Designing a minibinder for a DUF86 domain-containing protein

An arginine at the very end of the target chain is the only loop residue in an otherwise helical site. The target is a DUF86 domain-containing protein from candidate division MSBL1, and the binder is a 65-residue minibinder. All structures and changes in binding described here come from computer prediction, with no laboratory measurement.

Target sequence: MDQERIDRYLEKLLRVRERSGNLEEWLAEGSEPLLTNTERRLATYKAFQEVVEAITDVCAMFAADNEMGVGDDYENLDKAAGRLYDEKIKRGLETANGLRNRIVHEYNKFENRRALENMKGLLKTIKMFEKEARGWIRSR

Starting binder sequence: MSFSDLSEDEKDEIFFDLAVIYLEARRKGLSLKEFYEASAAELGPKNPNFEEYFDEFLKDYAPPI

Backbone model:
Amino acid sequence: MDQERIDRYLEKLLRVRERSGNLEEWLAEGSEPLLTNTERRLATYKAFQEVVEAITDVCAMFAADNEMGVGDDYENLDKAAGRLYDEKIKRGLETANGLRNRIVHEYNKFENRRALENMKGLLKTIKMFEKEARGWIRSR
Amino acid sequence: MSFSDLSEDEKDEIFFDLAVIYLEARRKGLSLKEFYEASAAELGPKNPNFEEYFDEFLKDYAPPI
């Protein structure tokens, strides 16, 4: 794998680290403060979207670089499991991708509370992905 | 503290601190010397063995020259 490709992986993982830091800060007090602060709530949704897209981009790059074929986001998560990241967090990553899709395509005030609470519960999974993918790149 | 004495978490932290500076250096077209100088300025005061950590980053991140 050439240096330019390694740089692209690192850029995606840096995005995950930066945006998950934003999420951690904005979700620190749970969903309640964000239900009445539309500006910060929308920023939180955007940061989450960016995290998930960076994760699925890395999985797609992994699938391509290992000649496994590039599919949709769920297919690429599956192809990367057990190699780029530990299989045990795969369901959490699938949940994150499903939540991102719902945020992008649907909007509902009742859904906002549940979405934000689910998002907070996924932060550990997101951090584990970043650490494991970083370890994979380092071993290359 | 020698690089080999660091925990895996400490190694990962140094790796990402260097990776942030490295990607910026790449965007600016900086030389390896300029990358080293920027890294030493930012990370050196907190890391007495910084030069060893920098050398390990180059080995682990980039293929041998």

The starting design has no reliably predicted position on the target. Each candidate makes one substitution in the best design so far and is compared with it.

1. What does D to E at position 60, in the binder's third helix, do? The candidate ranks worse than the start. Glutamate keeps the negative charge and reaches farther, but neither version docks reliably, so no contact accounts for the difference.

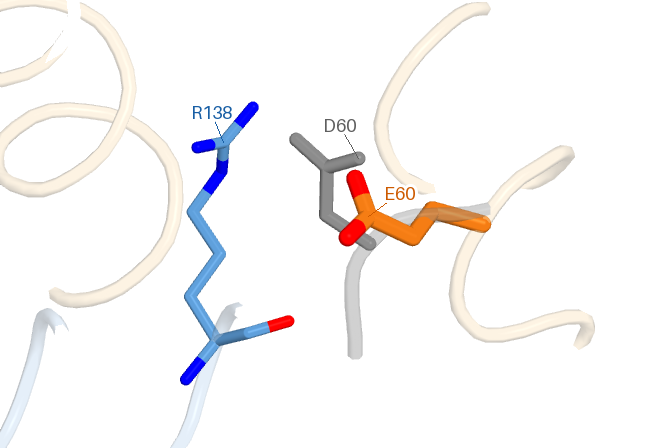
D to E at binder position 60 near target R138, with the old side chain gray, the new one orange and target residues blue. These views use one predicted model apiece and draw its polar contacts as dashes; some don't hold up in repeat predictions, and the text doesn't count them.

2. How does D to Q at position 12, in the first helix, fare? Predicted affinity decreases. The substitution trades a negative charge for a neutral amide, and the binder's placement remains uncertain.

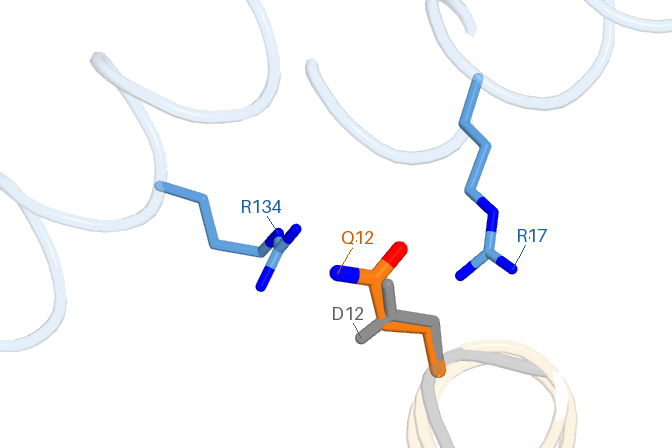
D to Q at position 12 with target R17 and R134, the old binder laid onto the new pose.

3. What follows from Y to W at position 61, in the third helix? This candidate scores below the start. Tryptophan offers a broader aromatic face than tyrosine, but neither ring has a dependable partner in these models.

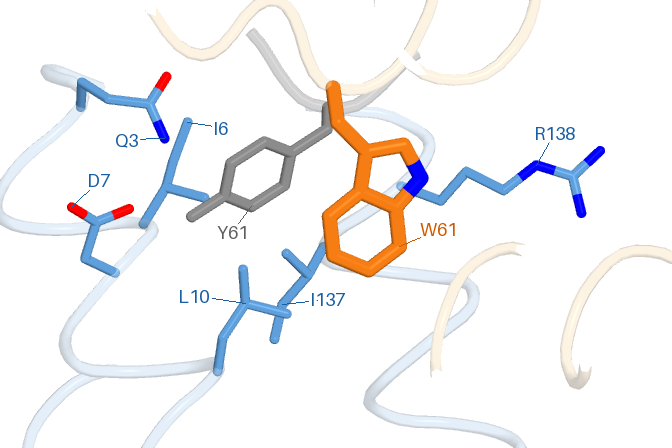
Y to W at position 61, with target residues including L10, I137 and R138.

4. How does L to V at position 23, in the first helix, compare? It ranks lower. Valine is shorter and generally less suited to helices, though without a settled complex the cause stays open.

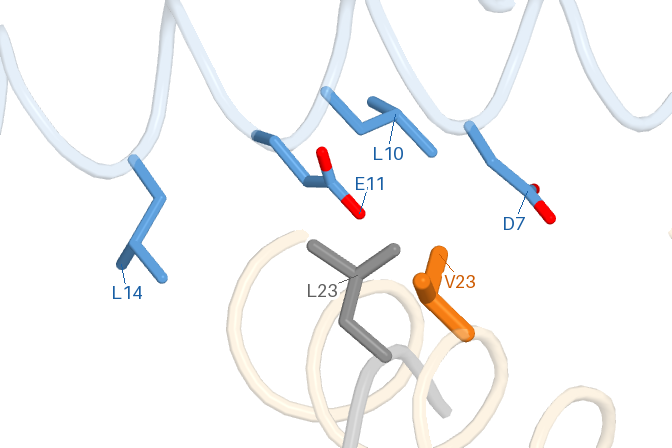
L to V at position 23, with target D7, L10, E11 and L14.

5. And L to N at position 23? Predicted affinity falls. A small polar amide replaces a hydrophobic side chain, and the model finds no convincing way to dock either version.

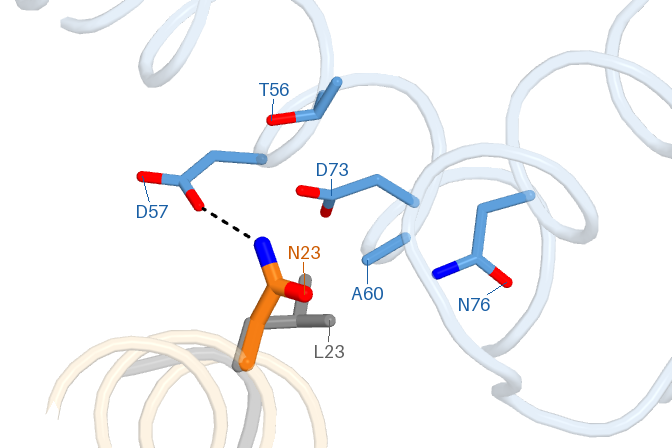
L to N at position 23 with target residues including D57, D73 and N76, the old binder laid onto the new pose.

6. What is the effect of A to L at position 62, in a loop near the binder's end? The candidate ranks worse. Leucine adds hydrophobic bulk, but there is no trustworthy interface against which to interpret it.

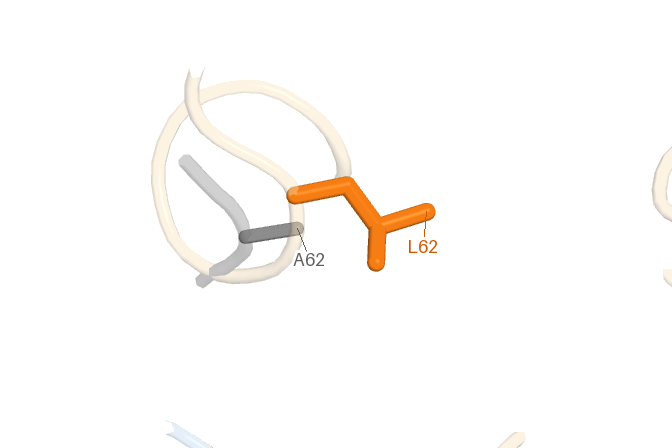
A to L at position 62, the old binder laid onto the new pose, with no target residue close enough to draw.

7. Where does D to Y at position 12 place the design? It scores below the start, with docking still unresolved. Like glutamine, tyrosine removes the negative charge, which suggests that the charge may be useful here.

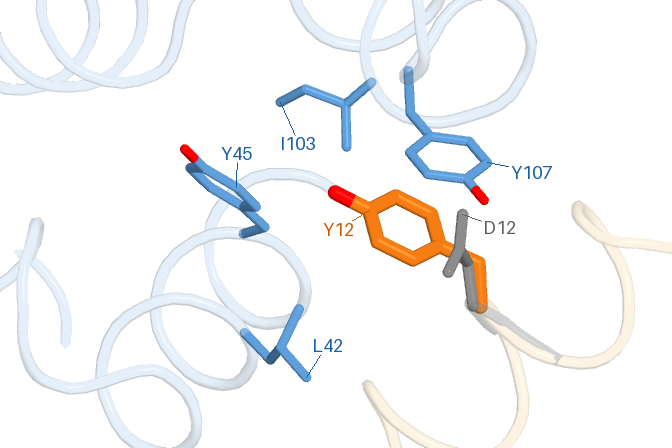
D to Y at position 12 with target L42, Y45, I103 and Y107, the old binder laid onto the new pose.

8. What happens with F to E at position 16, in the first helix? Predicted affinity decreases. A carboxylate replaces a nonpolar ring, and neither model is certain enough to show what is lost.

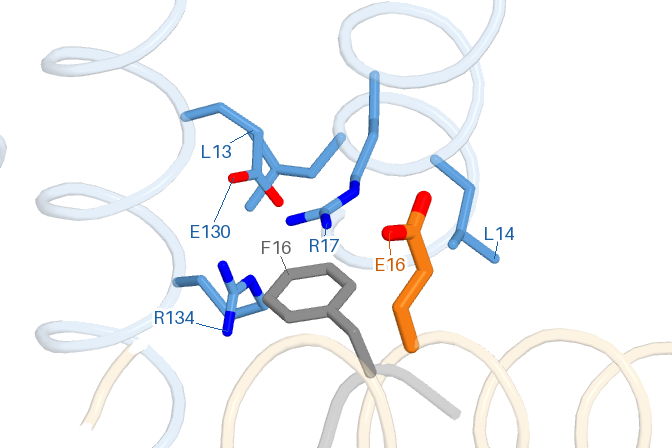
F to E at position 16, with target residues including L13, L14, R17 and R134.

9. How does E to Q at position 8, also in the first helix, turn out? It ranks lower. Glutamine keeps the shape and drops the charge, but the binder's position is again too uncertain to supply an explanation.

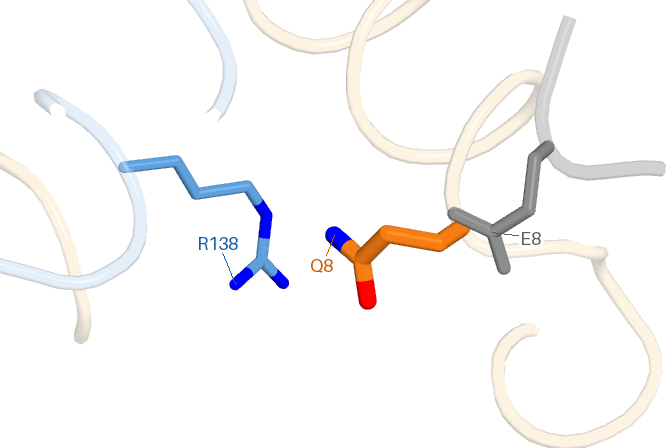
E to Q at position 8, with target R138.

10. What comes of D to K at position 60? Predicted affinity falls. The charge is reversed, with no reliable docking before or after. Since glutamate also ranks lower, charge alone cannot explain both results, and the start remains the best design so far.

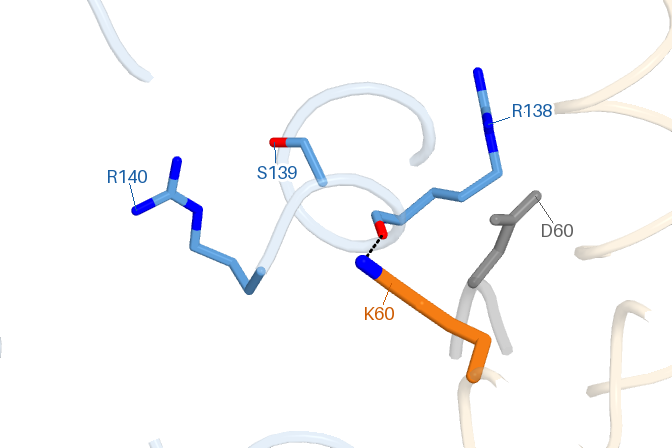
D to K at position 60, with target R138, S139 and R140.

11. What does L to M at position 23 do? The candidate ranks far better and becomes the best design so far. The leucine version has no dependable placement, whereas M23 lies against target D7 and E11. Methionine is long, unbranched and flexible, so it may settle along these acidic side chains in a way that the shorter, branched leucine, valine and asparagine cannot.

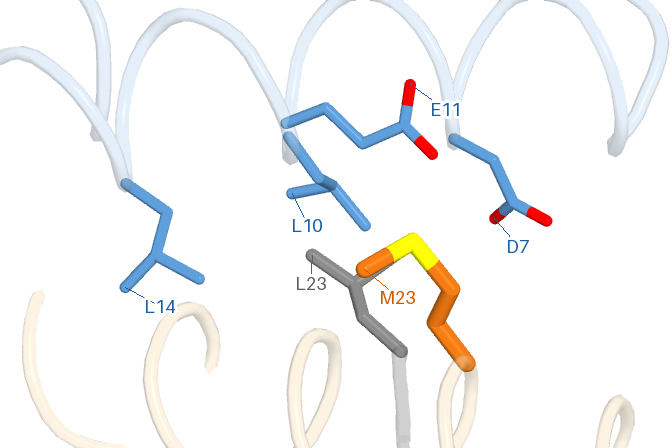
L to M at position 23, with target D7, L10, E11 and L14.

12. With M23 in place, how does E to D at position 13, in the first helix, fare? Predicted affinity falls sharply. E13 only grazes target R17 and R134, while D13 forms salt bridges with both and rests against R134. However, binder D12 loses its packing against R134. The new pairing may disturb a more useful arrangement around that arginine, so added salt bridges need not mean a better design. E13 stays.

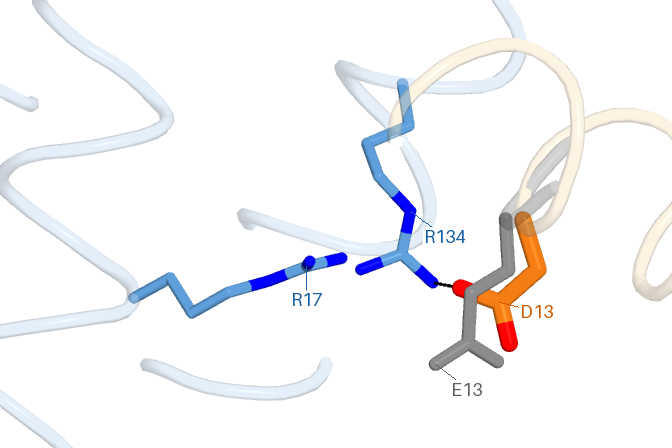
E to D at position 13, with target R17 and R134.

13. What about E to D at position 51, in the third helix? Predicted affinity is essentially unchanged. Neither acid makes a consistent contact with the target, which probably explains why shortening it matters so little. The substitution is not kept.

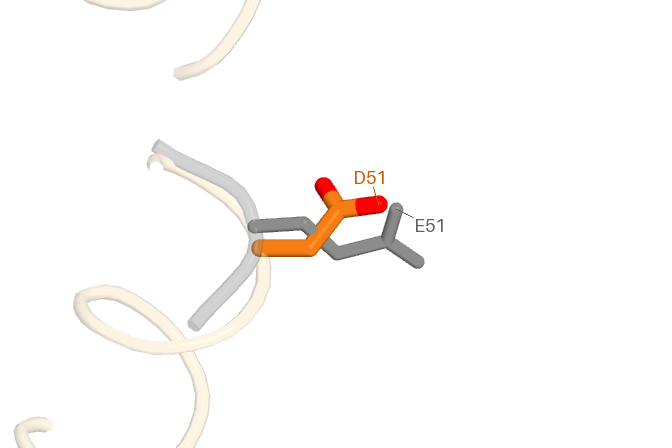
E to D at position 51, with no target residue close enough to draw.

14. How does K to R at position 11, in the first helix, compare? It scores far below the best design so far. Binder K11 lies against target R138. Arginine does too, but brings its positive charge close to that of R138, and binder D12 again loses its packing against target R134. Repulsion plausibly unsettles this part of the interface, and K11 stays.

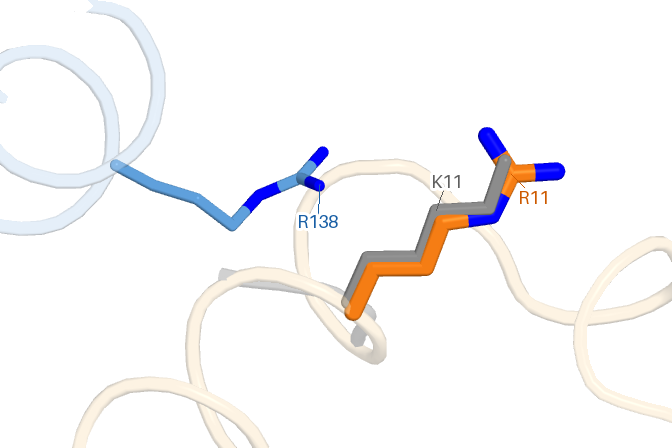
K to R at position 11, with target R138.

15. What follows from F to Y at position 16? Predicted affinity decreases steeply, so F16 is retained. Phenylalanine nestles among target L10, L13, L14, R17 and R134, while the tyrosine version no longer docks reliably. The leucines and the hydrocarbon stems of the arginines probably form a surface that accepts a polar group poorly. That reading also fits the earlier result with glutamate.

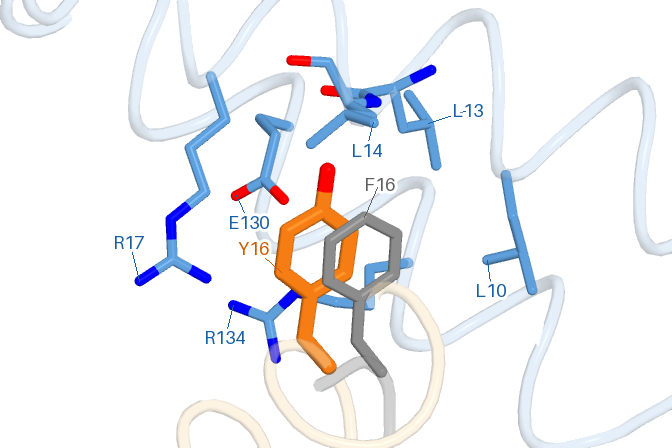
F to Y at position 16, with target residues including L10, L13, L14, R17 and R134.

16. What does Y to W at position 61 do in the binder carrying M23? The candidate ranks higher, and the substitution is kept. Y61 only brushes target I137 and R138, whereas W61 rests against the terminal R140. A broad indole ring is a good partner for arginine, which may explain the gain. The same substitution ranks worse in the starting design, so its value seems to depend on a binder that is already positioned.

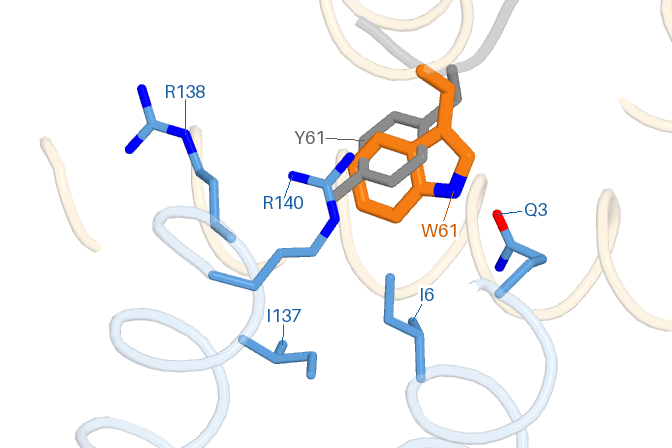
Y to W at position 61, with target residues including I137, R138 and R140.

The best design overall carries L to M at position 23 and Y to W at position 61. It ranks far better than the start, and its interface is predicted with confidence.

Final binder sequence: MSFSDLSEDEKDEIFFDLAVIYMEARRKGLSLKEFYEASAAELGPKNPNFEEYFDEFLKDWAPPI

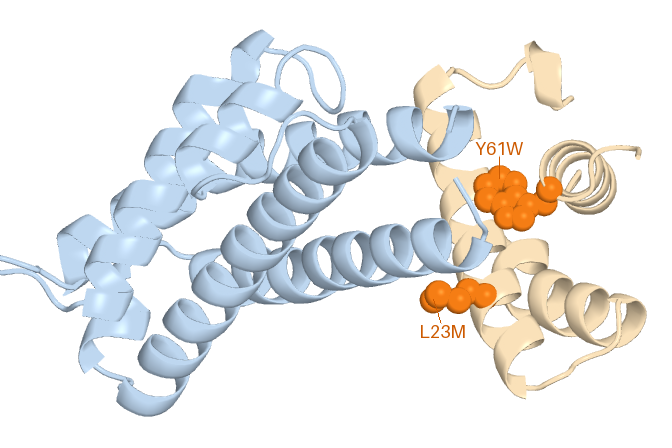
The final complex, with the target pale blue, the binder pale orange and the side chains that differ from the start as orange spheres.

On this target, the predictions favor a binder helix with a nonpolar center and complementary charges on either side. At the center, binder F16 covers the target's leucine patch, and A19 sits against target L10. Position 23 favors flexible methionine, lying along target D7 and E11. Binder R26 and R27 form salt bridges with those acids, respectively, and R26 also touches target Q3.

The target's arginines are met by acids and aromatic rings. Binder E8 and D12 pair with target R138, against which binder K11 and F15 also pack. D12 additionally rests on target R134 and G135, and binder D17 pairs with target R17. From the third helix, D60 forms a salt bridge with target R140 while W61 lies against it. Positions 15, 17, 19, 26 and 27 are never varied, so their roles rest on the modelled structure alone.

The predictions weigh against polar groups at binder position 16, shorter or branched side chains at 23, arginine at 11 and aspartate at 13. They favor preserving the packing of binder D12 against target R134, even when a substitution offers new salt bridges nearby.